Side-chain recognition of NEDD8 by an antibody Fv

The target was the ubiquitin-like protein NEDD8: MLIKVKTLTGKEVELDIEASDKVERIKEKVEAKEGIPPPQQRLIYAGKQMSDEKTAADYKITGGAVLHLVLALRGGLIA

The starting Fv was: VH: EVQLVESGGGLVKPGGSLKLSCAASGFTFSKHYMSWVRQTPEKRLEWVAMISGDGGSTYYPDSVKGRFTISRDNAKNTLYLQMSSLRSEDTAMYYCARNHEKTIFDYWGQGTLVTVSA VL: DIQMTQSPASQSASLGESVTITCLASQTIELNLAWYQQKPGKSPQLLIYAALLPADGVPSRFSGSGSGTKFSFKISSLQAEDFVSYYCQQSYSNSFTFGGGTKLEIK

Here is the predicted structure of the unmutated complex.
Amino acid sequence: MLIKVKTLTGKEVELDIEASDKVERIKEKVEAKEGIPPPQQRLIYAGKQMSDEKTAADYKITGGAVLHLVLALRGGLIA
Amino acid sequence: EVQLVESGGGLVKPGGSLKLSCAASGFTFSKHYMSWVRQTPEKRLEWVAMISGDGGSTYYPDSVKGRFTISRDNAKNTLYLQMSSLRSEDTAMYYCARNHEKTIFDYWGQGTLVTVSA
Amino acid sequence: DIQMTQSPASQSASLGESVTITCLASQTIELNLAWYQQKPGKSPQLLIYAALLPADGVPSRFSGSGSGTKFSFKISSLQAEDFVSYYCQQSYSNSFTFGGGTKLEIK
Repeated sequence: MLIKVKTLTGKEVELDIEASDKVERIKEKVEAKEGIPPPQQRLIYAGKQMSDEKTAADYKITGGAVLHLVLALRGGLIA
Repeated sequence: EVQLVESGGGLVKPGGSLKLSCAASGFTFSKHYMSWVRQTPEKRLEWVAMISGDGGSTYYPDSVKGRFTISRDNAKNTLYLQMSSLRSEDTAMYYCARNHEKTIFDYWGQGTLVTVSA
Repeated sequence: DIQMTQSPASQSASLGESVTITCLASQTIELNLAWYQQKPGKSPQLLIYAALLPADGVPSRFSGSGSGTKFSFKISSLQAEDFVSYYCQQSYSNSFTFGGGTKLEIK
């Protein structure tokens, strides 16, 4: 199924995924197109941060879904 | 540890000029967008300038455009803000800030105070 | 410019209670919202980015939600150190704007 991954700056990337694909696999497909390592990726769908060990089906993702990609923040607030 | 240390604040008369500096350490300075953000006496936060990692792109709100110039020296790990034609409404604490993804401010310095008064 | 309307301007609460702060954007900003904490005499510090993601090291009692034009920031089980000021900030445009701030005071 075809989905879109949208960055906060508005860039869209189209991915072909399976309902059985884990989120970590989706992040690998993003890396192949954008060069961003999976540990630096945060994916958001339907108001939730997606967990690597869950599948697209677990989040009820269907064709035409839009996932948001955000780069992880380093050097957090309370140091 | 990321550190940002501002300097160069002070008292200046309306119409005057002042140059702020920010010494950066603890990260690869040239790979980050950097910003200046100010806080007014009324505690409002206002973004006033942003510059790309290589210095090739600069951004300003209309309130300071043409009066403020952001610049950087990547060899010295230093960010600058040249302010001119200063007005009383420019009175604020000026913070140096590091941008994440050209958007949000993930590290802030402690600020340098600029007072514009006759 | 995108205007950010933050409410309330001040809020009183007791230790252990929960509070919710809101920001309204004058146009859609999608998920491009951050929340900052500012302690007296200190610079702001990032708590939440992309409307809902905690920055590293932020306690789990801090959470954010919303998208588009309406955003909420919640503090559950208030601690003494939480009675400080909070700001939202949009980053949808290259002309970043902040909400007016919320001062949280102990009852």

The site centred on a hydrophobic face of NEDD8 formed by L8, I44 and V70, bordered by K6, R42, Q49 and H68, and continued along the tail from L71 to R74. At the start, the VL loops covered the face while CDR-H3 and the VL framework met the tail. Antibody residues are marked VH or VL and numbered sequentially along each chain; unmarked residues belong to NEDD8.

All structures and binding outcomes here were computed, not measured. Each variant was built on, and compared with, the best design so far, called the baseline.

The first variant combined N to V at VL position 32, which lay against L8, with Y to L at VL position 49, which touched V70, A72 and L73 and hydrogen-bonded to the L73 backbone. In the computational screen, the pair was predicted to strengthen binding and became the baseline. VL V32 kept L8, VL L49 kept V70 and L73, and VH K102 and VH T103 reached T9 and L8, respectively. Aliphatic side chains may have suited this greasy surface well enough to offset the lost hydrogen bond.

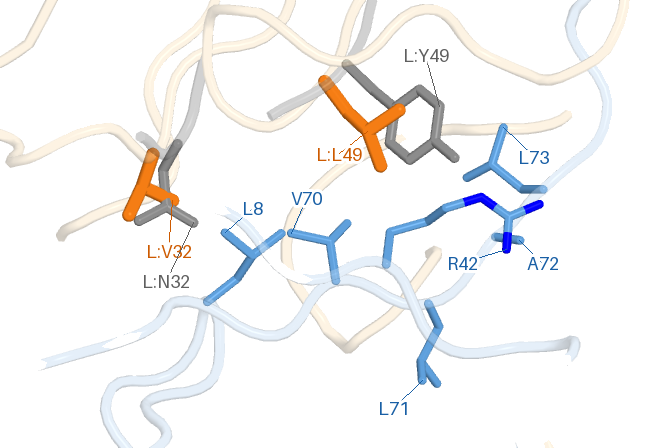
VL Y49L and N32V near L8, V70 and L73, with old side chains gray, new ones orange and target residues blue. In every panel, a dashed line is a polar contact in that particular model; a bond that most other predictions lack is treated as absent in the text.

Next came H to F at VH position 100 and L to S at VL position 31. The histidine had hydrogen-bonded to the L71 backbone and rested on L71 and L73; the leucine had touched H68. This variant was a far worse predicted binder than the baseline. No reliable bound arrangement emerged, so any reason is tentative, but phenylalanine lacks a hydrogen-bonding group and serine offers little nonpolar surface.

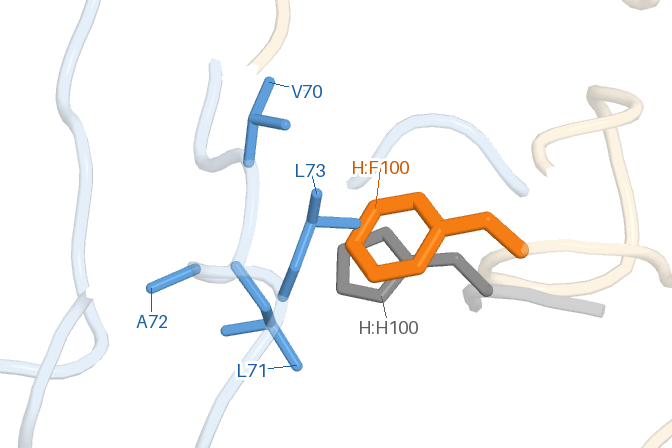
VH H100F beside V70, L71, A72 and L73.

In CDR-L2, A to G at VL position 55 accompanied D to E at VL position 56. Both old residues grazed L73, and the aspartate also brushed R42, R74, G75 and I78. Upon these swaps, the complex was predicted to form more readily, and both were kept. The new residues still touched the tail only lightly, leaving the gain unexplained by contacts.

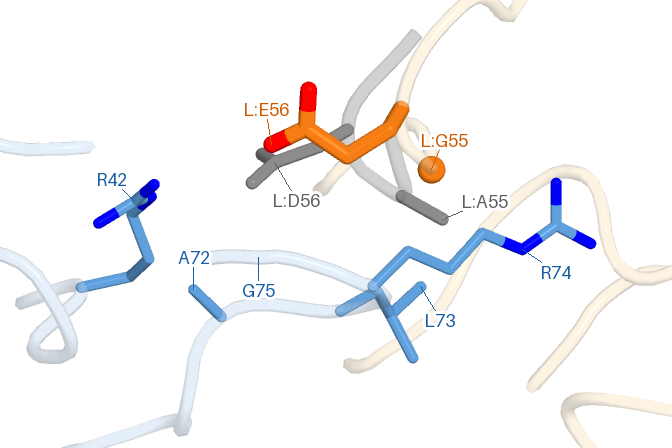
VL D56E and A55G near R42, L73 and R74.

D to N at VH position 54, which had no lasting contact, was paired with T to L at VH position 103, which touched L8. The screen predicted weaker binding. VH L103 reached both L8 and T9, but VH E101 lost V70, and VH Y107 lost its packing and hydrogen bond with R74. Those losses may have outweighed the added contact.

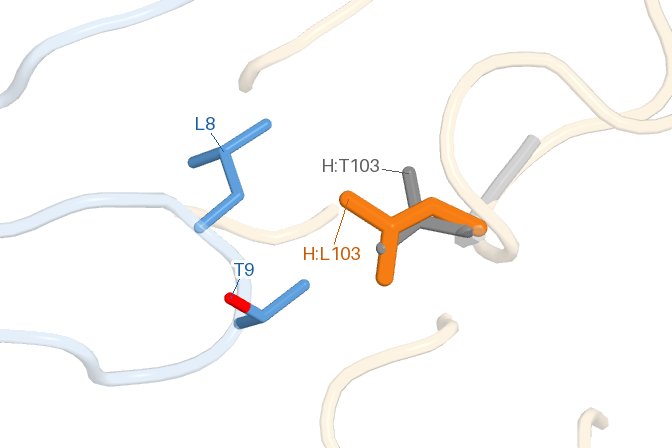
VH T103L beside L8 and T9.

T to L at VH position 103, beside L8, was tried again with D to A at VH position 106, which skimmed L73, and N to D at VL position 94, which had no stable contact. This variant was a better predicted binder and became the baseline. VH L103 again covered L8 and T9, while VH A106 and VL D94 added no contacts. VH Y107 again lost its hold on R74, and VL V32 left L8. Removing a charge beside nonpolar L73 may have helped, but no swap could be credited alone.

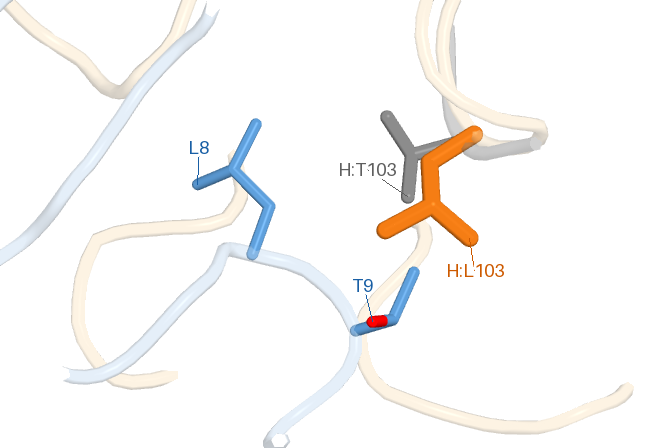
VH T103L with L8 and T9.

Y to S at VH position 107, now only brushing L73 and R74, was combined with E to G at VL position 30, which formed a salt bridge with K6. The modelled complex formed far less readily. Neither new residue maintained contact with NEDD8. Loss of the charge pair was a plausible cause, although the tyrosine may also have supported CDR-H3.

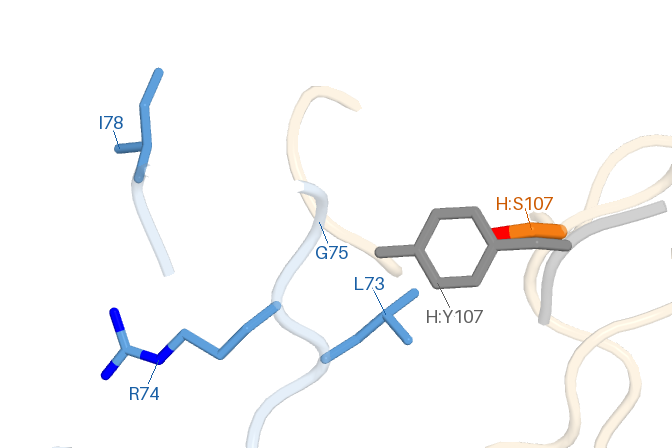
VH Y107S near L73, R74 and G75.

Another variant carried E to H at VH position 101 and F to Y at VL position 96. The glutamate had touched V70 and L71 and hydrogen-bonded to the L71 backbone; the phenylalanine had no regular partner. The swaps were predicted to weaken binding. VH H101 retained only its packing against L71, and VL Y96 gained nothing, suggesting that the glutamate's hold on the tail mattered.

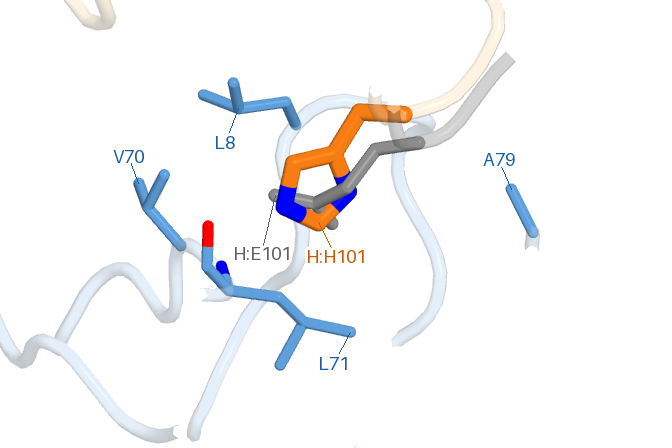
VH E101H near L8, V70 and L71.

H to Y at VH position 100, the partner of L71 and L73, came with L to F at VL position 31, which lay on I44 and H68. The result was a far worse predicted binder. VH Y100 kept the backbone hydrogen bond and added V70, while VL F31 traded I44 for G47. The Fv shifted, with VL L46 losing L73 and VL L49 losing V70. The larger rings probably disturbed the fit.

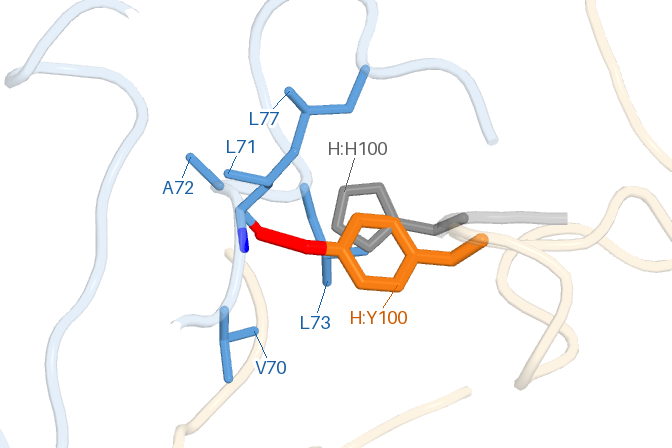
VH H100Y beside V70, L71 and L73.

The same H to Y at VH position 100, against L71 and L73, was joined by L to F at VL position 53, which spanned R42, I44, Q49 and V70, and E to F at VL position 56, which rested on R74. The complex was predicted to form far less readily. VL F53 kept its partners and VL F56 moved to G75 and G76. Although VH Y100 still bonded to L71, the Fv shifted and VH E101 lost that residue entirely. Added bulk again seemed poorly accommodated.

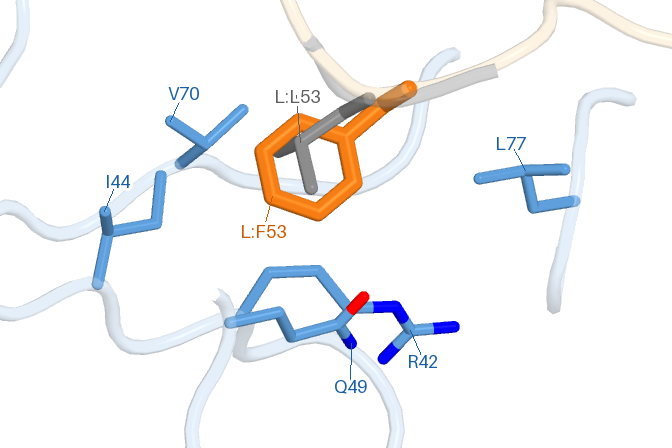
VL L53F among R42, I44, Q49 and V70.

E to R at VH position 101, on V70 and L71, was combined with L to I at VH position 103, on L8 and T9, and E to D at VL position 56, on R74. Predicted binding weakened sharply. VH R101 lost V70 and the backbone hydrogen bond, VH I103 lost T9, and VL D56 exchanged R74 for a backbone-to-backbone hydrogen bond with I78. A positive charge may also have been unwelcome on a site bordered by lysine and arginine.

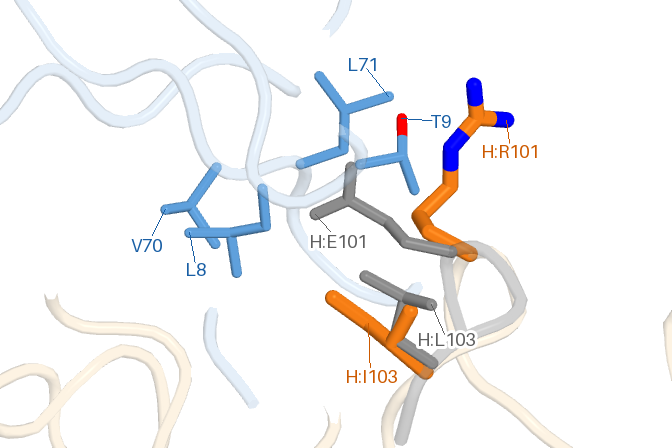
VH E101R and L103I near L8, T9, V70 and L71.

H to F at VH position 100, at L71 and L73, returned alongside E to D at VL position 56, at R74. This variant was a worse predicted binder than the baseline. VH F100 lay along L71, A72 and L73 without the hydrogen bond, VL D56 moved to L73, and VL L49 lost V70. Nonpolar contact apparently did not replace what was lost.

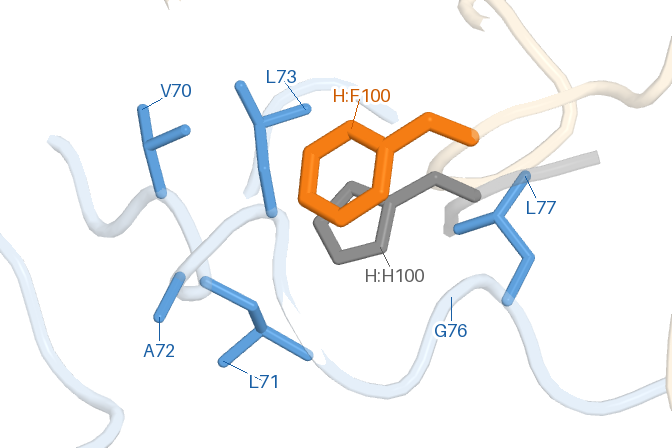
VH H100F beside V70, L71, A72 and L73.

E to D at VH position 101, which held V70 and L71, accompanied A to V at VH position 106 and G to P at VL position 55, both at the fringe of L73. The modelled complex formed less readily. VH V106 and VL P55 settled against L73, but VL L46 left it, and VH D101 lost V70 and the hydrogen bond. Aspartate preserved the charge but probably lacked the reach.

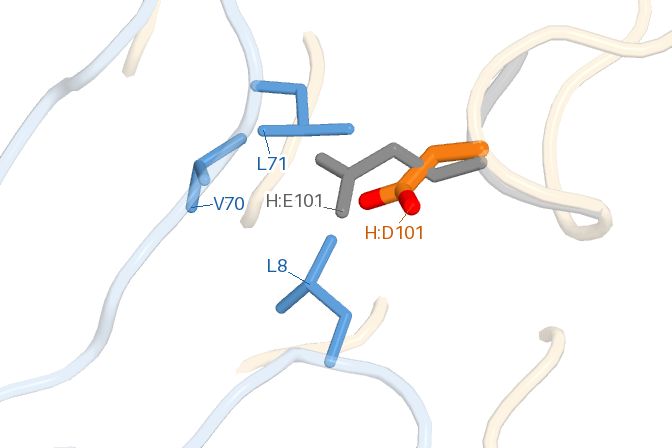
VH E101D near L8, V70 and L71.

E to H at VH position 101, against V70 and L71, was then paired with E to D at VL position 56, against R74. The screen predicted weaker binding. VH H101 again merely touched L71, and VL D56 only skimmed the tail. Losing either glutamate's contacts could have been responsible.

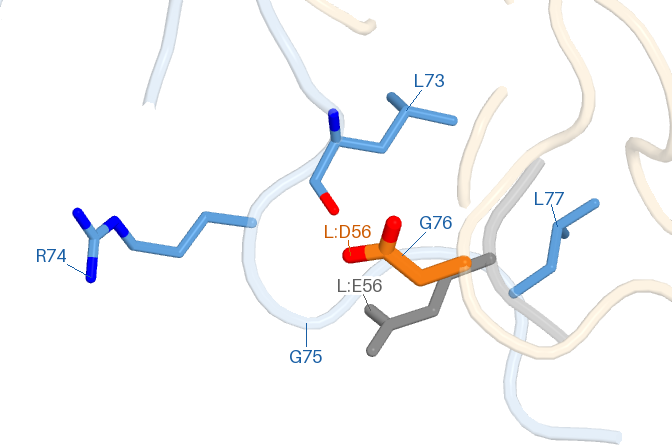
VL E56D near L73, R74, G75 and G76.

In CDR-L1, E to D at VL position 30, the partner of K6, came with L to V at VL position 31, on I44 and H68. This variant was predicted to bind about as well as the baseline and was not adopted. VL D30 kept the salt bridge and gained packing and a hydrogen bond with H68, perhaps compensating for VL V31 no longer reaching I44.

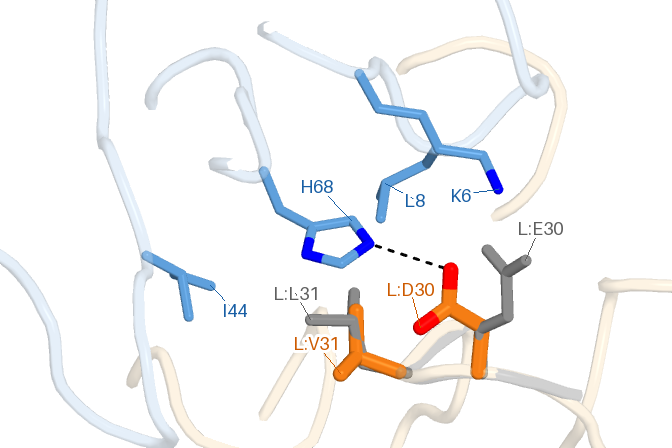
VL E30D and L31V near K6, I44 and H68.

E to L at VH position 101, on V70 and L71, was combined with L to I at VL position 31, on I44 and H68. The complex was predicted to form far less readily. VL I31 kept its partners and added L8, but VH L101 lost V70 and VL L46 lost L73. Leucine's side chain could not hydrogen-bond to L71, which likely contributed.

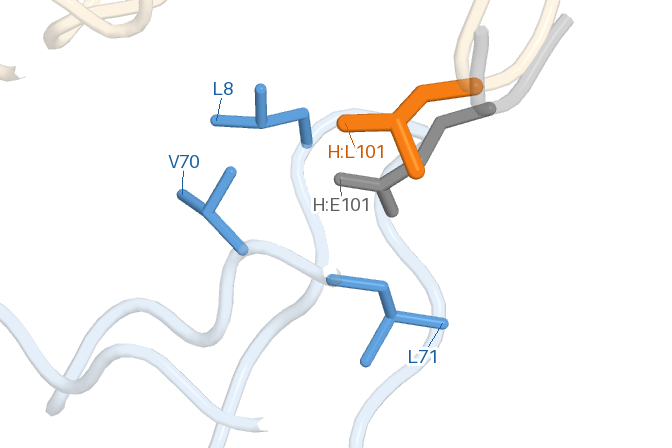
VH E101L near L8, V70 and L71.

A to S at VL position 50, which sat on V70, accompanied E to Y at VL position 56, which sat on R74. Predicted binding fell steeply. VL S50 only grazed the hydrophobic face, while VL Y56 kept R74 and reached A79. A hydroxyl beside V70, the loss of an acid beside R74, or both may have been costly.

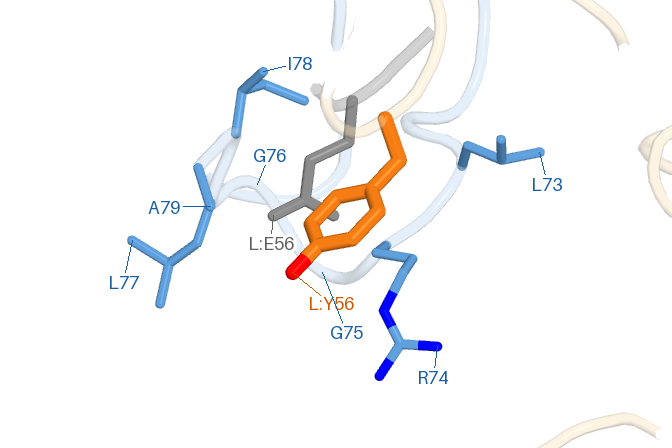
VL E56Y along the tail from L73 to A79.

E to L at VH position 101, at V70 and L71, was also tried with L to S at VL position 52, at I44 and G47, and E to M at VL position 56, at R74. This variant was a far worse predicted binder. Its placement was too uncertain to assign contacts, plausibly because the swaps stripped support from both face and tail.

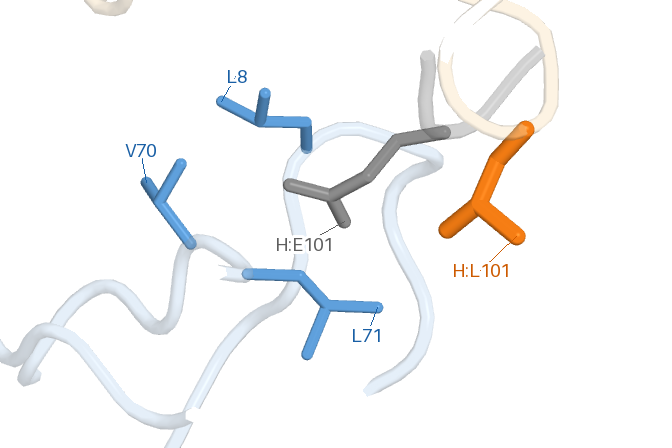
VH E101L near L8, V70 and L71, with the variant overlaid on the baseline's pose.

Y to G at VH position 107, lightly touching L73 and R74, was paired with L to K at VL position 53, amid R42, I44, Q49 and V70. The modelled complex formed far less readily, and no dependable arrangement was found. Lysine would have brought positive charge to a nonpolar patch beside R42, and glycine may have loosened CDR-H3.

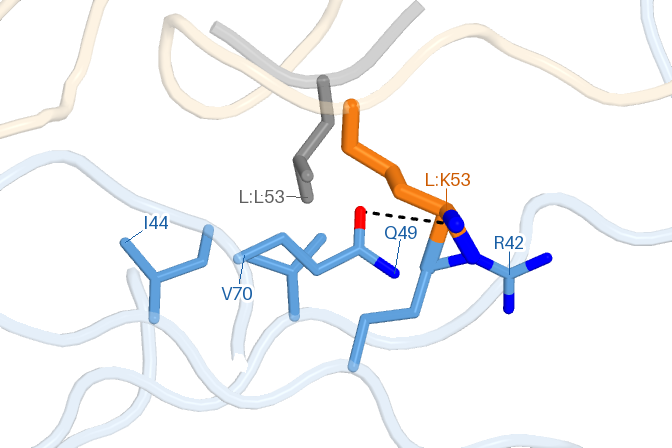
VL L53K among R42, I44, Q49 and V70.

The best design overall carried VH T103L and D106A with VL N32V, Y49L, A55G, D56E and N94D. It was predicted to bind far better than the starting Fv, with moderate confidence in the modelled interface.

Its sequence was: VH: EVQLVESGGGLVKPGGSLKLSCAASGFTFSKHYMSWVRQTPEKRLEWVAMISGDGGSTYYPDSVKGRFTISRDNAKNTLYLQMSSLRSEDTAMYYCARNHEKLIFAYWGQGTLVTVSA VL: DIQMTQSPASQSASLGESVTITCLASQTIELVLAWYQQKPGKSPQLLILAALLPGEGVPSRFSGSGSGTKFSFKISSLQAEDFVSYYCQQSYSDSFTFGGGTKLEIK

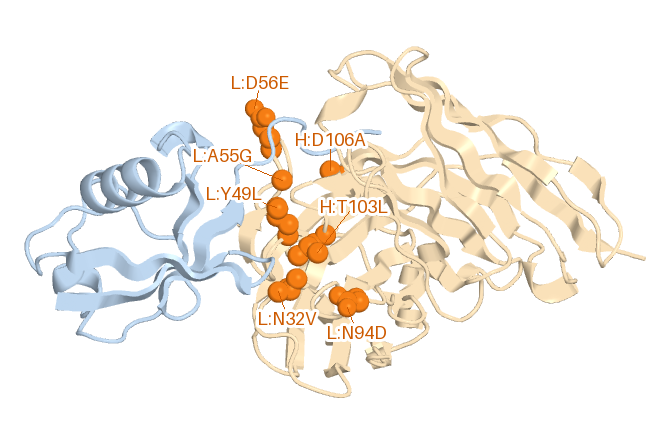
The final complex, with NEDD8 pale blue, the Fv pale orange and side chains that differ from the start as orange spheres.

Although swaps were never tested singly, the predictions favored aliphatic cover for the hydrophobic surface: VL L31, L52 and L53 around I44, VL L49 and A50 on V70, VL L46 on L73, and VH L103 on L8 and T9. They favored hydrogen bonds to the L71 backbone from VH H100 and VH E101, and every variant replacing either residue fared worse. At the basic rim, they favored an acid at VL position 30 for K6, whether glutamate or aspartate, and glutamate at VL position 56 beside R74. They disfavored variants with larger rings at VH position 100 or VL positions 31 and 53, polar or charged replacements on the hydrophobic face, or small residues in place of VH Y107. Extra contacts offered little predicted benefit when the hold on L71 was lost.